A small alanine on a helix of the target, an antibiotic biosynthesis monooxygenase from Sphingomonadaceae, lies right under the CDR3 loop of our starting nanobody. The structures and binding effects discussed here are all model predictions, and experiments might show something different.

The target: MKIVIARAQVISDMREVFVGAAGACVAATRREPGCLAYDMYESLTEPGVFVAVEQWESEVAIDAHFLLPHTAAFLETAARCVTTPPLIEEYEASERRVR

The starting binder: EVQLLESGGGLVQAGDSLRLSCAASGRTARILLMGWFRQAPGKEREFVAAIDWIGGNTYYADSVKGRFTISRDNAKNTVYLQMNSLKPEDTAIYYCAAARWFVPGRNPSESDFDYWGQGTQVTVSS

Folding the sequences together gives this model.
Amino acid sequence: MKIVIARAQVISDMREVFVGAAGACVAATRREPGCLAYDMYESLTEPGVFVAVEQWESEVAIDAHFLLPHTAAFLETAARCVTTPPLIEEYEASERRVR
Amino acid sequence: EVQLLESGGGLVQAGDSLRLSCAASGRTARILLMGWFRQAPGKEREFVAAIDWIGGNTYYADSVKGRFTISRDNAKNTVYLQMNSLKPEDTAIYYCAAARWFVPGRNPSESDFDYWGQGTQVTVSS
């Protein structure tokens, strides 16, 4: 199982554009084969900092996600909204425990 | 990971043309920007050209605008640099580079790129 955490700083004037595109991307991505969880959040203490938290069955599922039209549409919009390249971290998770 | 393999370098005369190719292999689905840098002897590596994988936007250093053209082949994850009207000042090792994210609104810098090829020599004699 793969965990992805992607952090980006959004230009304040572009926040509504980013949020709209992000919402569409979340809705479409959640329907993908191999997507276990997918959402985007804004930092409570750093306005304009957004974090995507994603769970995927495999690296293959992530690669397929990057080839889909809704992902390309989001990335095109996001590129105009962010101040710097996003920080993207990937983790291999061996076990999930719900407490 | 991603491996980048350059080809097409060589020795030519001033005014000639060359076409460089860079083939990306491995985990290429997440590559959003590919481009070329060059390093002449005793100089720092400098940006030449780049193309993104979203809108197909192209970026050029001022020194090569109008002479060089970057293009891509989406089916093969390959970029090409067509170099026309070559000058002795174009002599350098040309490096292919790839990035998982593209830089909005300006020419890319070295720090924007995650993966680098080994380079191919271009020599332009007078």

Numbering runs sequentially along each chain, with no antibody scheme. That alanine is the target's A79, covered by binder residues W101, F102 and P104. The binder's L32 and I54 meet target L75 nearby, while its R27 and R30 face an acidic patch formed by target E59, D63 and E90. We compare each variant with the working design, the best one so far.

Suppose P104N were present, replacing the CDR3 proline that rests on target A79. Would this nanobody become a poorer binder? No, it is predicted to be about as good as before, and we keep proline. The asparagine only grazes target A79 and R80, which suggests that close packing by the ring is not essential.

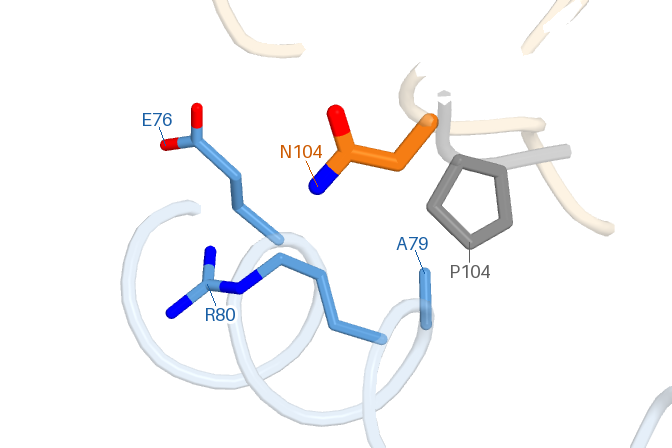
P104N near target E76, A79 and R80, with the old binder overlaid on the new pose, the old side chain gray, the new one orange and target residues blue. These views use one predicted model apiece and draw its polar contacts as dashes; only those that persist from model to model count as bonds in the text.

The binder's W101, in CDR3, spreads over target L75, A78, A79, V82, P85 and P86. What does W101V do to affinity? It lowers predicted affinity, so tryptophan stays. The variant cannot be placed reliably on the target. Valine is hydrophobic too, but probably too small to span this broad nonpolar surface.

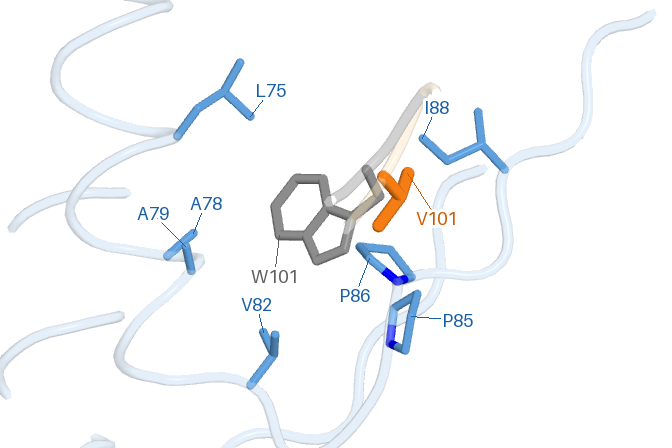
W101V laid onto the earlier pose, among target L75, A79, V82 and P85.

In CDR1, the binder's A29 sits against target D63. If we introduced A29Y, should we expect an improvement? No, expect a decline, and alanine remains. No dependable bound arrangement emerges, perhaps because a tyrosine ring needs more room than this spot offers.

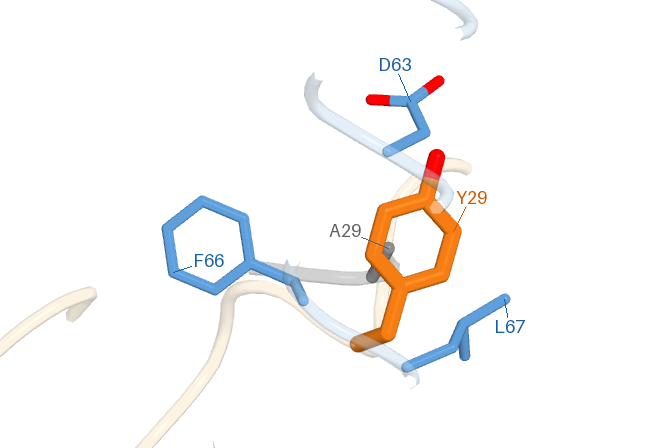
A29Y beside target D63, F66 and L67.

The binder's R27, also in CDR1, forms salt bridges with target E59 and D63. Does the R27I variant outperform the working design? No, it is predicted to underperform, and we leave it behind. Its position on the target is uncertain. Isoleucine has no charge, so the likely cost is the lost pairing with the acidic patch.

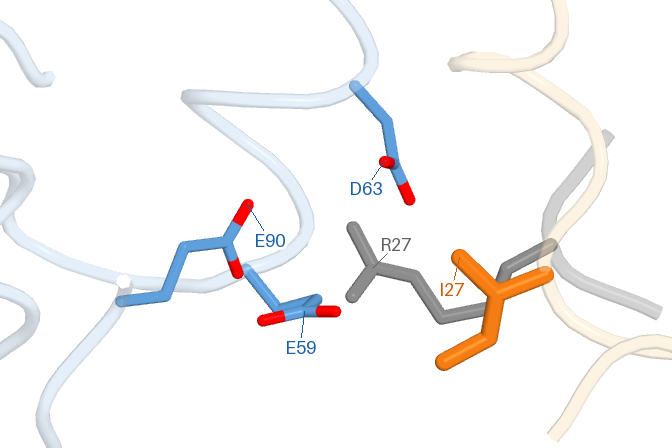
R27I with target E59, D63 and E90.

Back in CDR3, the binder's F102 leans on target A79. Is F102Y something we would regret ordering? Not really; modelled binding is essentially unchanged, and so is the working design. Tyrosine just brushes target A79, and its added hydroxyl seems to find nothing useful to do.

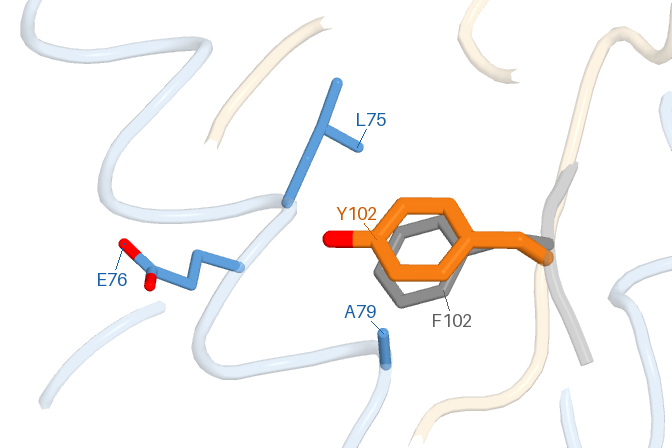
F102Y near target L75, E76 and A79.

The binder's D112, late in CDR3, has no lasting contact with the target. In what direction, if any, would D112F move binding? Predicted binding stays put, so we keep aspartate. Phenylalanine does reach target P85, but a new contact apparently need not bring a net gain.

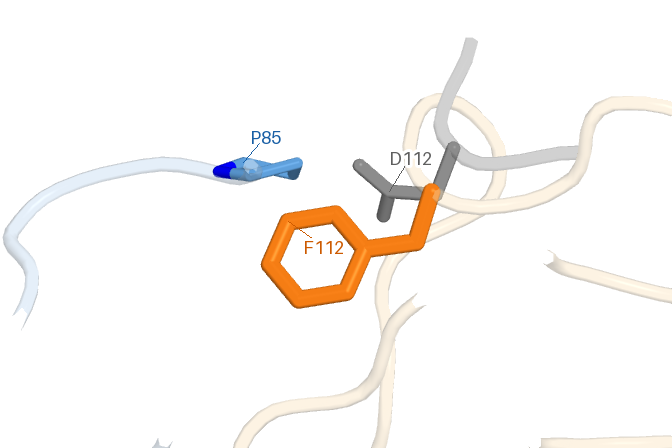
D112F and target P85.

Suppose V103F were present, enlarging a CDR3 valine that does not consistently touch the target. Would the binder become poorer? No, it is predicted to be better, and this becomes the working design. The ring lies along the target loop at V82, T83, T84 and P85, and binder I54 picks up target A72. Wider coverage might contribute, though contacts alone do not establish the cause.

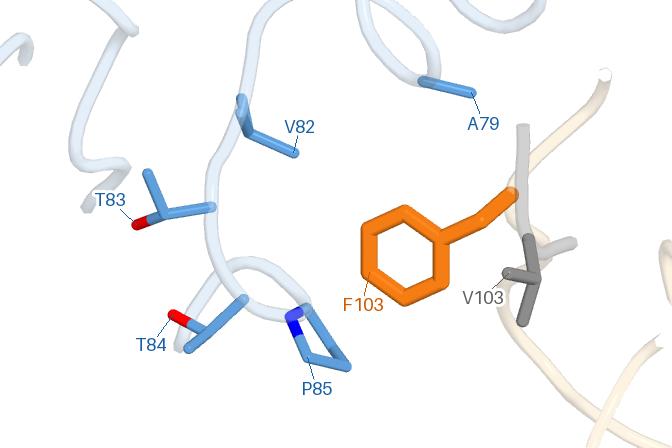
V103F by target V82, T83, T84 and P85, with the old binder overlaid on the new pose.

What does F102W, replacing the CDR3 phenylalanine on target A79, do to affinity? It raises computed affinity, and we carry it forward. Tryptophan retains target A79 and extends to E76, a helical turn away. Its fused rings probably cover more of the helix than either phenylalanine or tyrosine can.

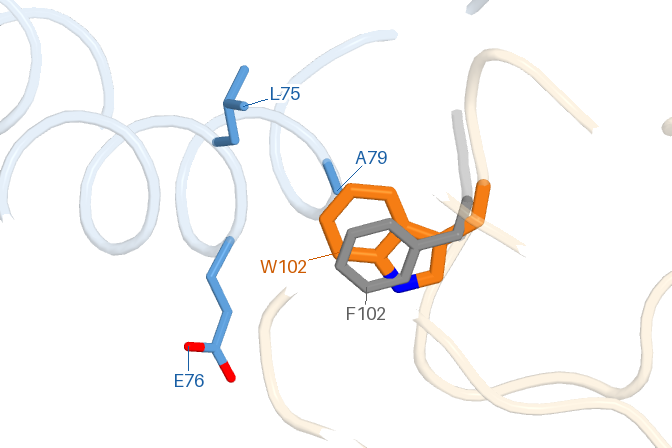
F102W alongside target L75, E76 and A79.

Binder W101 still covers the nonpolar surface between target L75 and P86. If we introduced W101Y, should we expect the binder to improve? No, expect a steep decline; we keep tryptophan. The pose shifts, with tyrosine now against target F66, I88 and E90 and hydrogen-bonded to E90. Binder R100 gains a salt bridge to target E59, and binder F103 meets target L75 and A78. However, binder L32 leaves target L75, and binder W102 leaves target E76 and A79. The smaller, hydroxyl-tipped ring seems unable to hold the original arrangement, and the new contacts apparently fail to compensate.

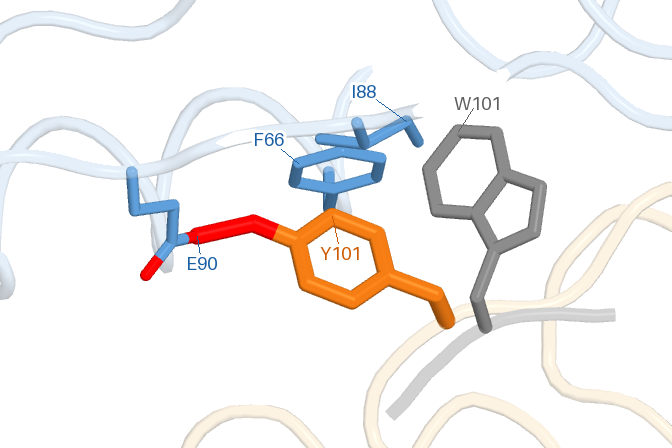
W101Y with target F66, I88 and E90, the old binder overlaid on the new pose.

The binder's G55, in CDR2, makes no regular contact with the target. Does the G55D variant outperform the working design? No, it is predicted to fall far behind, so glycine stays. With no trustworthy pose, we can only guess why: aspartate may be repelled by target E76, or the loop may need glycine's backbone freedom.

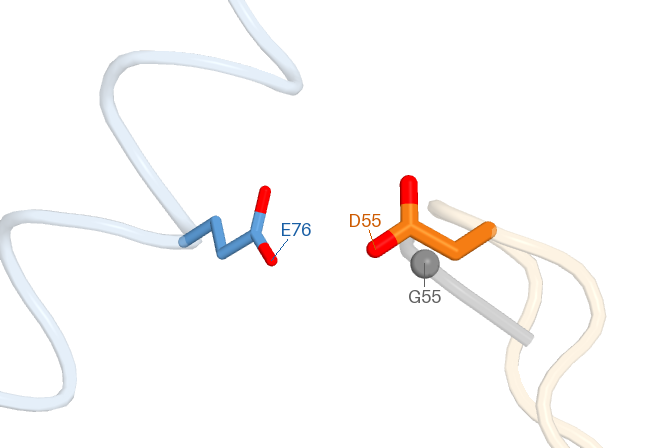
G55D and target E76.

Would we regret ordering P104A, which replaces the CDR3 proline lying on target A79? Probably; predicted binding gets worse, and proline remains. Alanine still touches target A79 and even adds a hydrogen bond between their backbones, so the contacts do not explain the loss. Nor does lost rigidity alone, since asparagine is tolerated here.

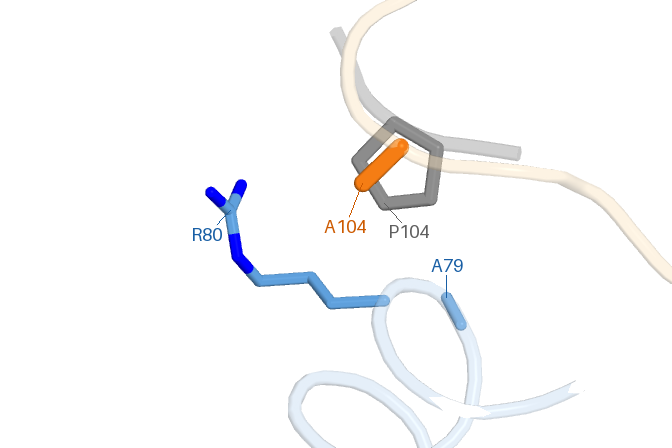
P104A next to target A79 and R80.

In CDR1, the binder's L32 presses against target L75. Which way, if any, would L32P move binding? Downward, the prediction says, and we retain leucine. Proline makes no persistent contact with the target. Losing the hydrophobic pairing of two leucines is a plausible cause, and proline may also strain the backbone.

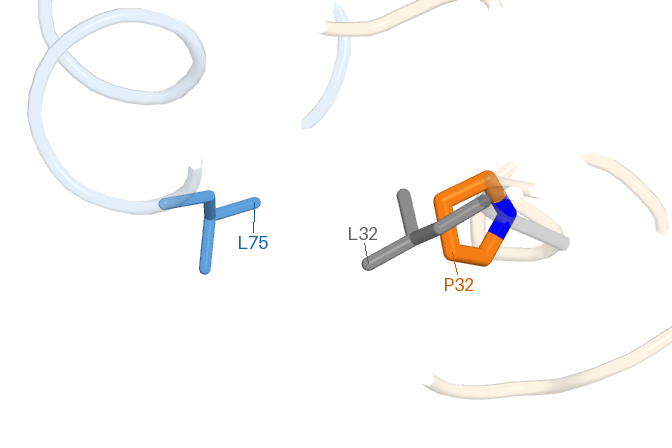
L32P and target L75.

Suppose W102H were present, replacing the CDR3 tryptophan over target E76 and A79. Would the binder become poorer? Yes, it is predicted to be much poorer, and tryptophan stays. The variant finds no convincing seat on the target. Histidine's small polar ring is probably less suited to this helix face than the larger aromatics are.

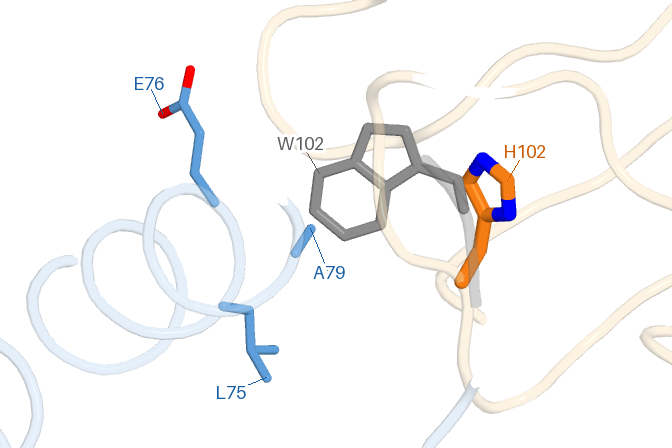
W102H near target L75, E76 and A79.

Consider again binder W101, spanning target L75, A78, A79, V82, P85 and P86. What does W101L do to affinity? It lowers predicted affinity sharply, and we discard it. No reliable pose results. Taken with valine and tyrosine, leucine suggests that neither hydrophobicity nor aromaticity suffices without tryptophan's broad, flat shape.

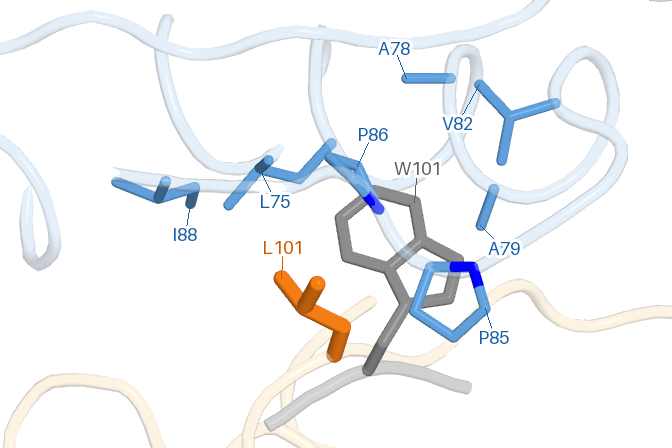
W101L laid onto the earlier pose, among target L75, A79, V82 and P85.

The binder's F103 lies against target T83, T84 and P85. If we introduced F103S, should we expect an improvement? No, expect no meaningful change, and phenylalanine stays. Serine has no stable contact with the target, so the contacts do not explain the tie. That cautions us against crediting the earlier gain over valine simply to packing.

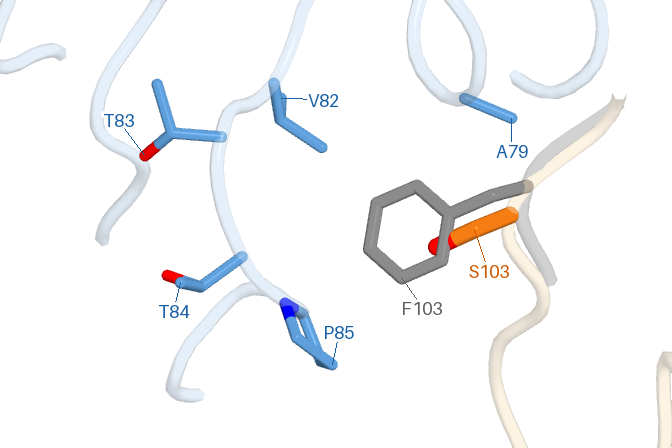
F103S by target V82, T83, T84 and P85.

In CDR2, the binder's W53 has no sustained contact with the target. Does the W53R variant outperform the working design? Yes, by a wide predicted margin, and it takes over as the working design. Arginine forms a hydrogen bond to the backbone of target F66. Its long, flexible side chain probably delivers a donor to a carbonyl that the rigid tryptophan cannot engage.

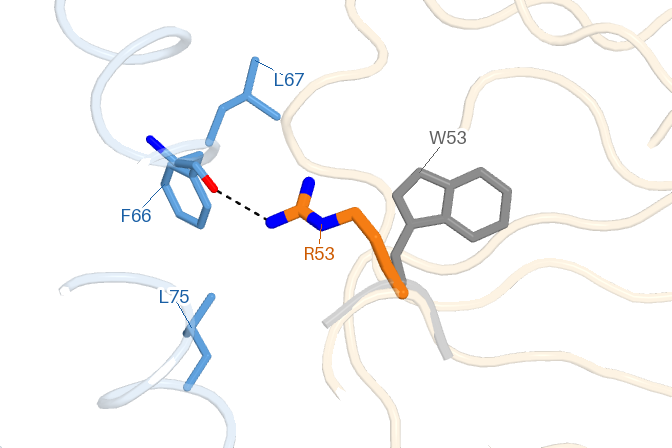
W53R with target F66, L67 and L75.

Binder F103 now lines target V82, T83, T84 and P85. Is F103L a substitution we would regret ordering? Probably; modelled binding weakens, and we keep phenylalanine. Leucine touches only target T83 and T84, and binder W102 loses a contact with target L75. Since serine is tolerated, albeit before W53R, reduced coverage is an incomplete explanation. Perhaps the branched side chains of leucine and valine sit awkwardly in this loop.

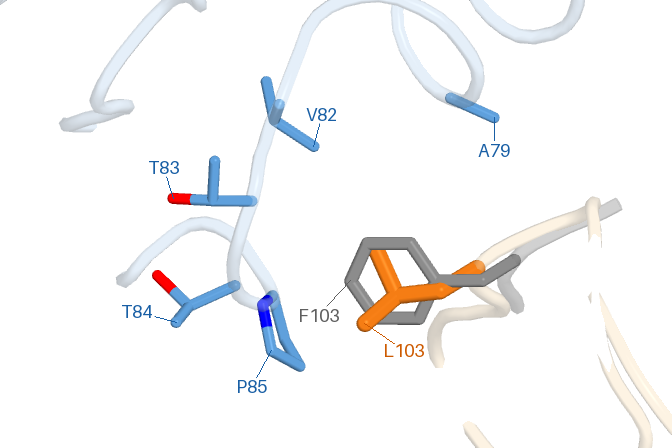
F103L by target V82, T83, T84 and P85.

The best design overall carries W53R, F102W and V103F. It is predicted to bind far better than the starting nanobody, with a confidently modelled interface.

Its sequence: EVQLLESGGGLVQAGDSLRLSCAASGRTARILLMGWFRQAPGKEREFVAAIDRIGGNTYYADSVKGRFTISRDNAKNTVYLQMNSLKPEDTAIYYCAAARWWFPGRNPSESDFDYWGQGTQVTVSS

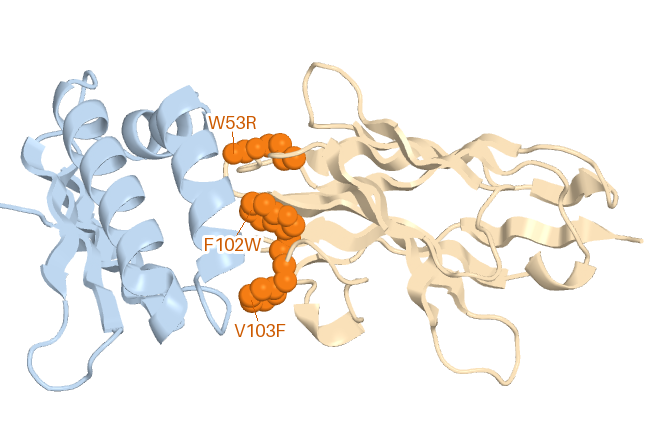
The final complex, with the target pale blue, the binder pale orange and the side chains from W53R, F102W and V103F as orange spheres.

So what does this target want from a binder? The predictions favor tryptophan at binder position 101, across the nonpolar surface from target L75 to P86, and another at 102, along the helix at target L75, E76 and A79. The binder's L32 adds hydrophobic packing on that helix, as does its untested I54. On the polar side, they favor arginine at binder position 27 for the acidic patch, which the untested binder R30 also meets, and arginine at 53 for the backbone of target F66.

The binder's edge is less clear-cut: phenylalanine or serine fares well at 103, and proline or asparagine at 104. The predictions argue against shrinking either CDR3 tryptophan at 101 and 102, or trading the binder's charge at 27 for a hydrophobic side chain. They also disfavor tyrosine at binder position 29, proline at 32, aspartate at 55, valine or leucine at 103, and alanine at 104.